# A minibinder for the TIGR02646 family protein of Corynebacterium variabile

Target sequence: MRGFSRPSPGPECLKAVPVGTPWGDFGSSCKDQVRSALRMMQTGQGSALCAYCESVLGPRSGTHIEHFVSRSRDPGLTYEWHNLFLSCGHADHCGQYKDSRKASSCDLSDLIRPDSKDPDAYLHFHSSGEVWVREGLSGGERTRAQTTIDVLNLNAPSLKAARRALITQARDMILQDLDFLEGLEDEDRQEVLAEDIDAFQSGPYPTAGRHFFTHLV

Starting binder: MKLSKEQKEKLEKAVEKQTKYLGGNPYTDEEYKADKELLVKLAKKNYGLFKKKMKELGLKPPSKEELNEIADEIADIFLEVKRKKAQQ

Folding the sequences together gives this model.
């Protein structure tokens, strides 16, 4: 999970949606404008990423307009720009899991908003593919971090496996580059390794990758 | 050559201080071995980056020649501090 800035204002078409419009009746033109704005907001160094797990969001299926406060919890926030994110459509984690019967109910103040709080201050990704609460947090910060992991199921088996696979690719790439770079001057080696690490941020799960590189090197 | 008792304790303490925000790492034996191989090779093949890391930890870096003899021991200290913290 990574932080990003929300542009303000959002799509003008949201202001024209009549109060009480059912989500099923939301016009496709405004819905597409909202998706485009959210993709722009959630684009990392390469691709638009899920607001929660950082999987790459395709242009088609498997992408979901996520209500931070669910429609069932507060229908009045359905068309509020600041309540909208893009999430992956996976049933076992992120937005779909959060709004399912499997997820614990929570105080929304205990759920990290990636557009207002830097998740990197709360969460650490390990080379195992697991995400943990950072050490040294206050009791309230620790509760917020743990609640976010649990409610979004950020340690779902599929997510752990995907992050571990990314880290394995990163490890193998560095090992190959070290053999190639051995003949270069130290400054040139550092520059090439930094560029390789930066290029790895353009794909899925950039926070897990960055944590691996930053704490390894 | 081996690290002295004092050098080991300094390194352990520095790694513990740096991991206060990271927590531990529940390495499997396979993951531990893979990360150790990477750390040792990275230190030996990019000595400049290794020196920078040691200085960030507040430690005097060993020479390149010394590093060739103690890199495995340094890597084990780094990884074992993280593994032990995951068991607490």

All structures and effects on binding described here are computed predictions, not measurements.

## Trial 1

With the starting binder as the reference, mutating Leu39 to Asp, Gly48 to Ala and Phe78 to Met lowers predicted affinity. The variant has no reliable placement on the target. Leu39, in helix 2, originally packs against the target's Leu216, while the other two residues only graze the surface. A carboxylate beside that leucine is a plausible liability, though the three effects cannot be separated.

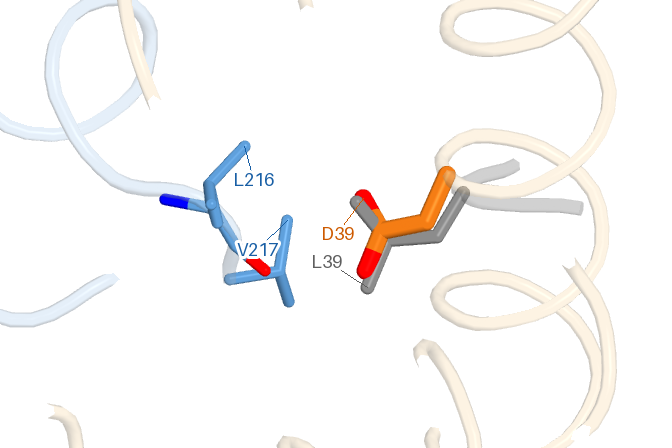
Leu39 to Asp beside the target's Leu216 and Val217, with the old side chain gray, the new one orange and target residues blue. Throughout, dashed lines are the polar contacts of just the one model drawn; only those that persist from model to model count as bonds in the text.

## Trial 2

Predicted affinity falls when Lys20 is changed to Asp and Tyr21 to Phe, both in helix 1. The binding position becomes uncertain. Tyr21 hydrogen-bonds to the target's Arg134 through its backbone, which phenylalanine could also do. Lys20 only brushes the target's Glu135, but an aspartate there might be repelled by it.

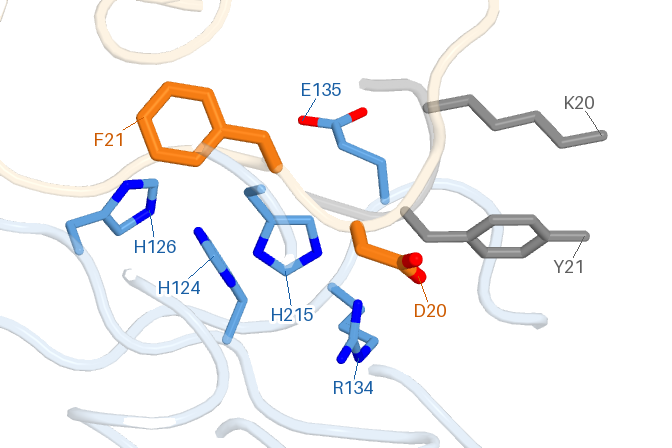
Lys20 to Asp and Tyr21 to Phe, overlaid on the reference pose near the target's Arg134 and Glu135.

## Trial 3

Leu22 to Gly together with Leu42 to Tyr brings a fall in predicted affinity. No dependable pose emerges. In the reference, loop residue Leu22 rests on the target's His215, and Leu42 of helix 2 on the target's Leu178. Glycine removes one packing side chain outright, and tyrosine may fit poorly in place of the other.

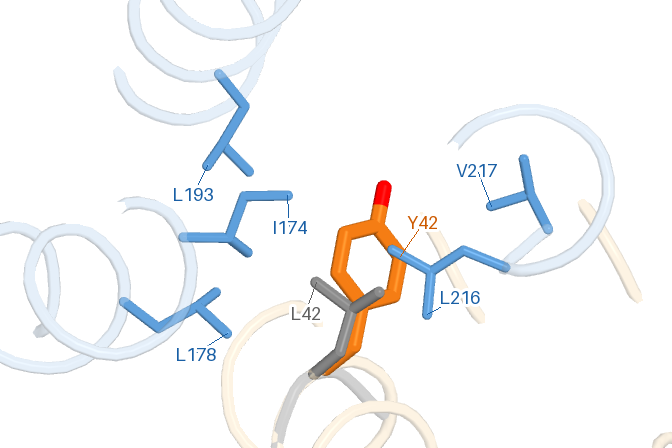
Leu42 to Tyr among the target's Ile174, Leu178 and Leu193.

## Trial 4

This trial changes Glu31 to Asp, Pro61 to Glu and Phe78 to Tyr, and predicted affinity falls. The complex is left poorly defined. Glu31, in helix 2, lies at the fringe of the target's Ser127, Ser128 and Arg164. Phe78, in helix 4, skims the target's His215, and loop residue Pro61 has no lasting partner. Such sparse contacts do not explain the loss.

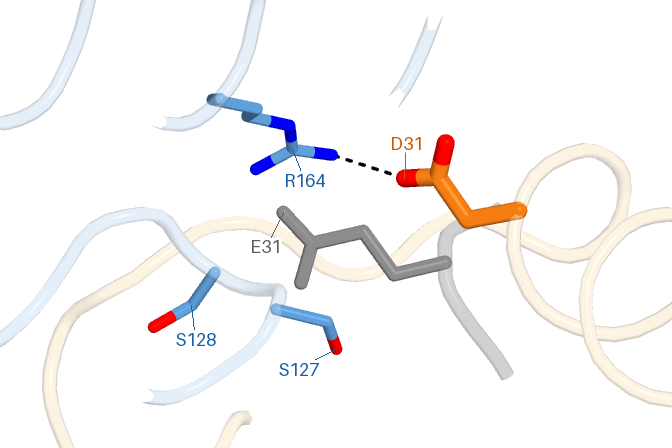
Glu31 to Asp near the target's Ser127, Ser128 and Arg164.

## Trial 5

The combination of Leu22 to Thr, Asn46 to Tyr and Gly48 to Arg reduces predicted affinity. Its docking is too uncertain to interpret. Short, branched threonine may not reach the target's His215 as leucine does. Loop residue Asn46 packs on the target's Leu193, where a tyrosine hydroxyl might lack a partner. Any of the three mutations could be responsible.

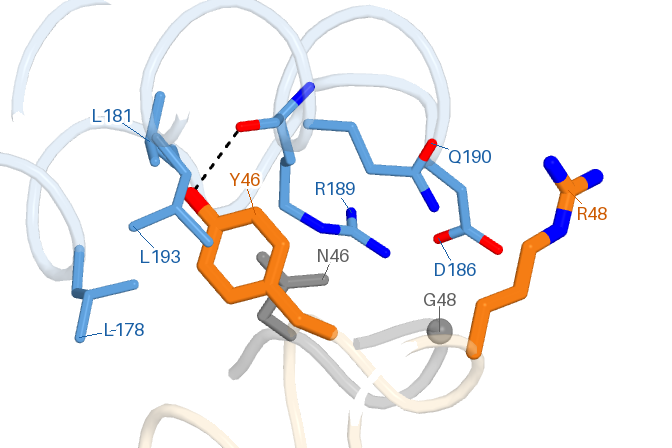
Asn46 to Tyr and Gly48 to Arg near the target's Asp186, Arg189, Gln190 and Leu193.

## Trial 6

Leu39 to Phe with Gly48 to Tyr leaves predicted affinity about level, and the reference stands. Tyr48, in helix 3, packs against the target's Asp186 and Gln190, which glycine scarcely reaches. Phe39, however, loses leucine's contact with the target's Leu216, and the binder's Lys45 gives up a backbone hydrogen bond to the target's Arg189. Gains and losses may cancel. Position 48 evidently has room for a ring, so bulk there is unlikely to explain the earlier falls.

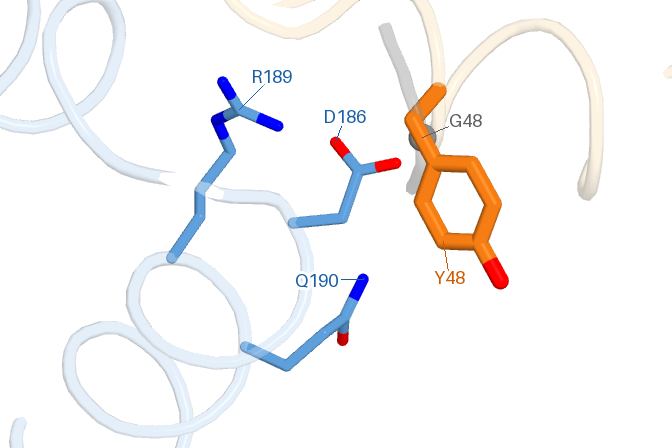
Gly48 to Tyr beside the target's Asp186, Arg189 and Gln190.

## Trial 7

Predicted affinity rises with Asn25 to Pro and Asp35 to Asn, and this variant becomes the reference. Loop residue 25 trades a hydrogen bond to the target's Ser127 for packing on its His126, Glu130 and Trp132. Proline sits well against aromatic rings and restricts the backbone, which may steady the loop; the binder's Gly23 also gains a backbone hydrogen bond to the target's His124. In helix 2, residue 35 exchanges its salt bridge to the target's Arg171 for a hydrogen bond. The credit belongs to the pair.

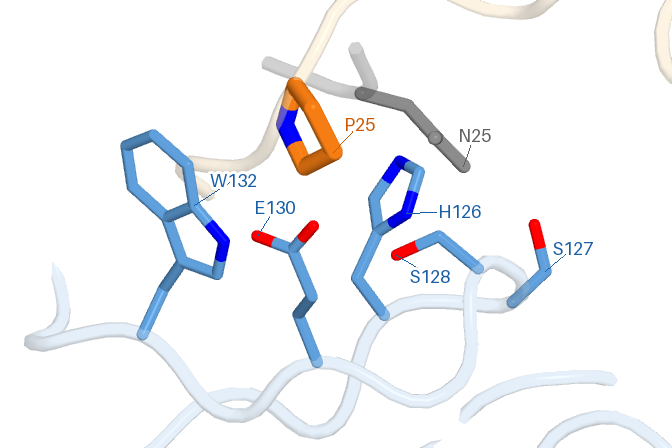
Asn25 to Pro beside the target's His126, Ser127, Glu130 and Trp132.

## Trial 8

Mutating Lys20 to Val, Pro25 to Leu and Lys64 to Arg makes predicted affinity fall. The variant finds no clear seat on the target. Leucine is nonpolar but lacks the rigid ring that Pro25 presents to the target's His126 and Trp132. Lys64, in helix 4, forms a salt bridge with the target's Asp186 close to the target's like-charged Arg189, a setting that may accommodate arginine less well.

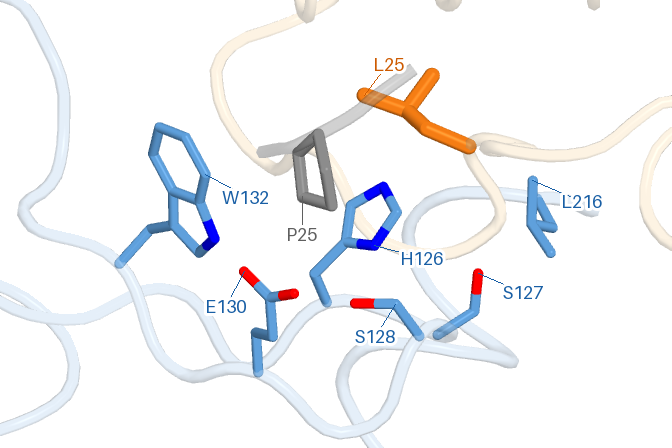
Pro25 to Leu, overlaid on the reference pose by the target's His126, Glu130 and Trp132.

## Trial 9

Leu39 to Glu, Tyr47 to Phe and Lys64 to Pro together send predicted affinity sharply down. The resulting pose cannot be trusted. Proline cannot make the salt bridge from Lys64 to the target's Asp186, and may disturb helix 4. Leu39 only lightly touches the target's Leu216 and Val217, but both acids tried there accompany a fall, unlike phenylalanine, suggesting that negative charge is unwelcome.

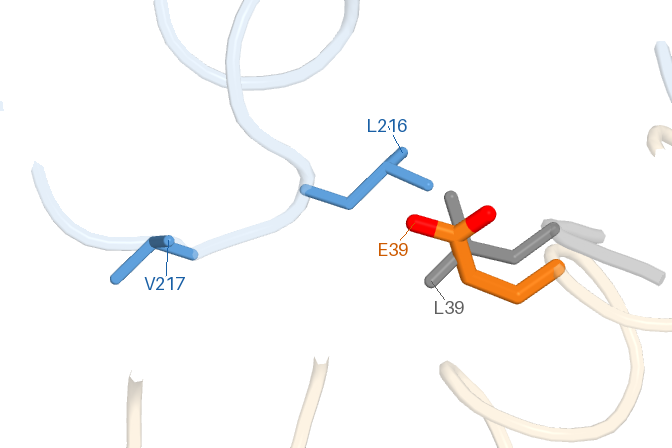
Leu39 to Glu near the target's Leu216 and Val217.

## Trial 10

Predicted affinity is essentially unchanged by Leu22 to Glu, Asn35 to Leu and Lys82 to Ser, so the reference is retained. Glu22 keeps leucine's packing on the target's His124 and His215 and adds a salt bridge to its Arg134. Side-chain reach, which glycine and threonine lack, may matter more here than hydrophobicity. Perhaps offsetting this, Leu35 loses the hydrogen bond to the target's Arg171, and Ser82, in helix 4, loses one to the backbone of the target's His215.

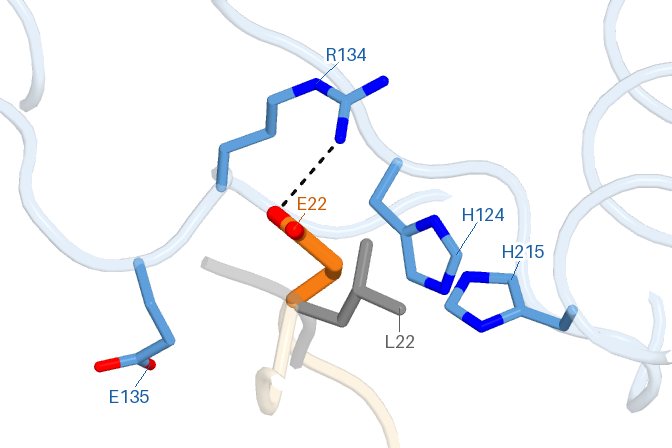
Leu22 to Glu among the target's His124, Arg134 and His215.

## Trial 11

With Glu31 to Gly, Leu42 to His and Lys53 to Met, predicted affinity falls steeply. No convincing arrangement of the complex remains. Glycine forfeits the salt bridge that Glu31 makes with the target's Arg164 in the current reference, and tends to weaken helices. Histidine offers a polar ring to the target's Leu178, a likely mismatch. Lys53, in helix 3, has little contact to lose.

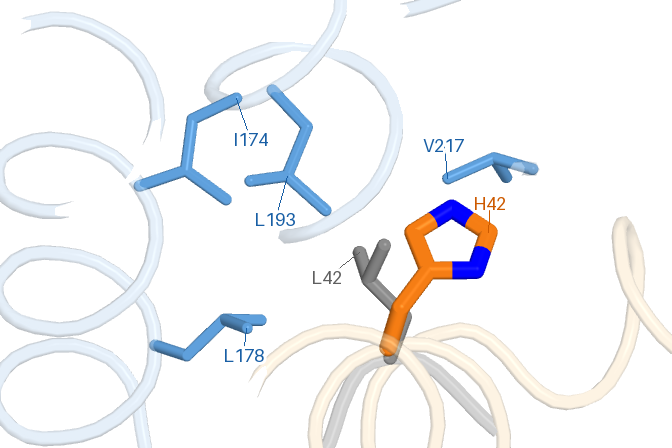
Leu42 to His, overlaid on the reference pose near the target's Ile174, Leu178 and Leu193.

## Trial 12

The mutations Leu38 to Ile and Leu79 to Val lower predicted affinity. The binder's placement is again unresolved. Leu38, in helix 2, nestles among the target's Arg171, Ile174, Leu175 and Phe212. Isoleucine branches closer to the backbone and may fill this site less well. Leu79 has no steady target contact, but shortening it could affect the binder's own packing.

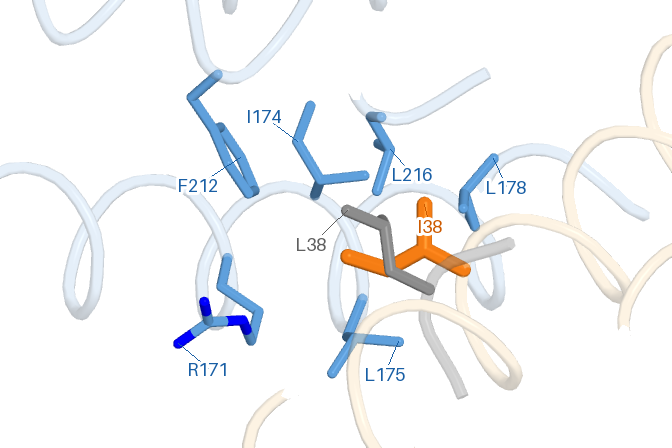
Leu38 to Ile among the target's Arg171, Ile174, Leu175 and Phe212.

## Trial 13

A large fall in predicted affinity follows Gly24 to Glu and Leu42 to Ser. The variant lacks a well-defined pose. Gly24 only grazes the target's His126 and Trp132, but may permit a loop conformation difficult for other residues. Serine is probably too small and polar to cover the target's Leu178. Every replacement of Leu42 so far accompanies a fall, although none is tested alone.

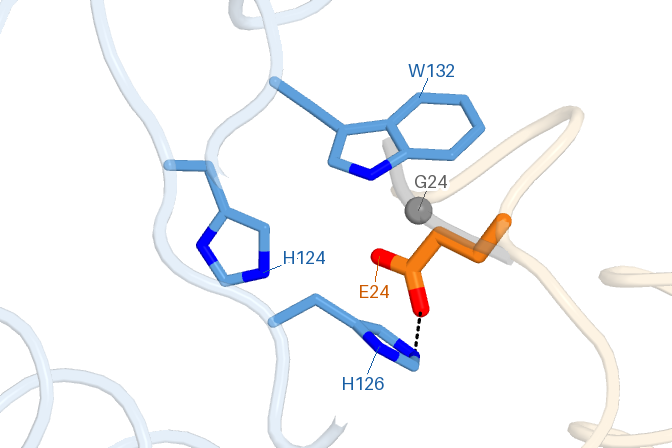
Gly24 to Glu near the target's His124, His126 and Trp132.

## Trial 14

Changing Tyr21 to Glu and Met54 to Phe raises predicted affinity, giving a new reference. Residue 21 keeps its backbone-to-backbone hydrogen bond with the target's Glu135 but no longer packs on the target's Gly136. Residue 54, in helix 3, has no persistent target contact before or after. Elsewhere, the binder's Asn35 and Leu38 settle onto the target's Leu216, and Glu31 switches from the target's Arg164 to its Ser127. The mutated residues' own contacts do not explain the rise, which may reflect this reseating of helix 2.

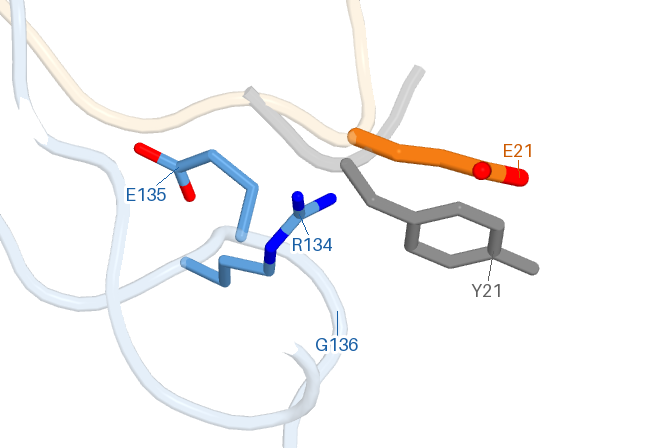
Tyr21 to Glu beside the target's Arg134, Glu135 and Gly136.

## Trial 15

Under Tyr27 to Ile, Ala34 to Leu and Asn46 to Phe, predicted affinity rises, and all three pass into the reference. Where Asn46 packs only on the target's Leu193, Phe46 spreads across its Leu178, Leu181, Arg189, Gln190 and Leu193. Leu34 packs on the target's Arg171 as alanine does, and Ile27 largely withdraws from the target's His126. Burial of the phenyl ring is the likeliest benefit. The fall with tyrosine in trial 5 could reflect its hydroxyl or the accompanying mutations.

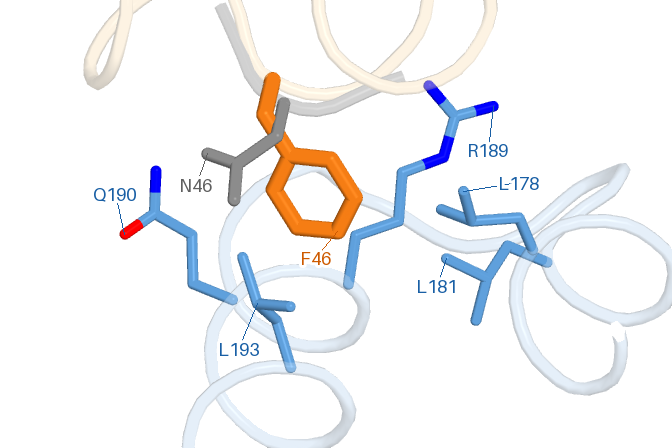
Asn46 to Phe among the target's Leu178, Leu181, Arg189, Gln190 and Leu193.

## Trial 16

Reverting Pro25 to Asn and Phe46 to Asn causes predicted affinity to fall sharply, and the reference is kept. Asn25 loses proline's packing on the target's His126 and Trp132, although the binder's Pro26 takes up these partners. Asn46 merely skirts the patch that phenylalanine covers. The binder's Glu21 and Gly23 also lose their backbone hydrogen bonds to the target. This supports the joint importance of Pro25 and Phe46 without apportioning it.

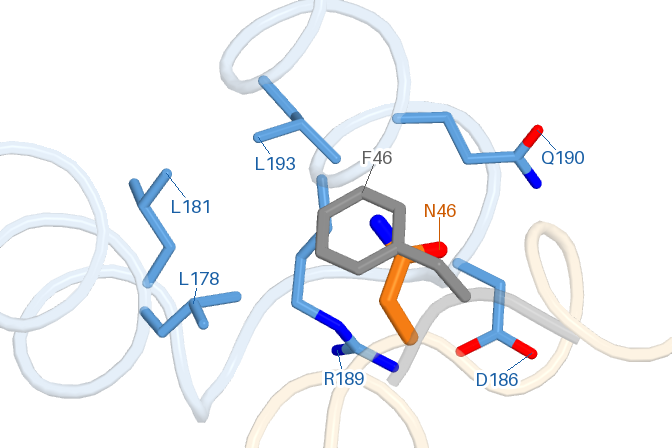
Phe46 to Asn near the target's Leu178, Leu181, Arg189, Gln190 and Leu193.

## What the predictions favor

The best design is that of trial 15, with a confidently modelled interface and predicted affinity far above that of the starting binder. It carries Tyr21 to Glu, Asn25 to Pro, Tyr27 to Ile, Ala34 to Leu, Asp35 to Asn, Asn46 to Phe and Met54 to Phe.

Final binder: MKLSKEQKEKLEKAVEKQTKELGGPPITDEEYKLNKELLVKLAKKFYGLFKKKFKELGLKPPSKEELNEIADEIADIFLEVKRKKAQQ

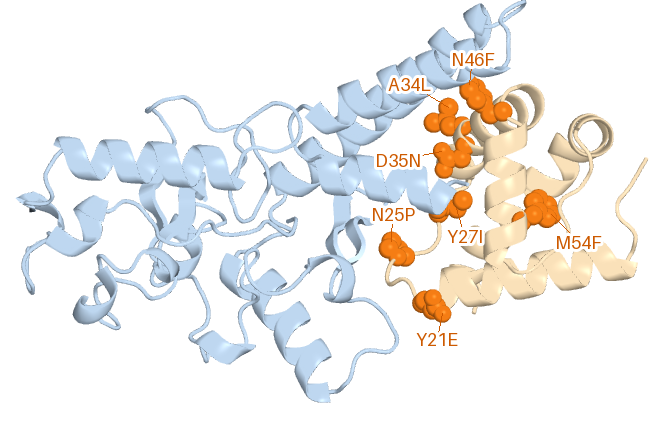
The final complex, with the target pale blue, the binder pale orange and side chains that differ from the start as orange spheres.

The predictions favor nonpolar side chains along the target's helices: binder Leu38 against Ile174, Leu175, Phe212 and Leu216, Leu42 against Leu178, and Phe46 on the patch around Leu181 and Leu193. At the target's His124, His126 and Trp132, they favor a binder loop with a long side chain at 22, glycines at 23 and 24, and proline at 25. Polar contacts complete the interface, with binder Asn35 meeting the target's Arg171, Lys64 its Asp186 and Lys82 the backbone of its His215.

Because mutations are always tested in groups, the cautions are inferences. The predictions argue against short side chains at binder position 22, acids at 39, isoleucine at 38, polar replacements for Leu42, substitution of Lys64, and the loss of Pro25 and Phe46.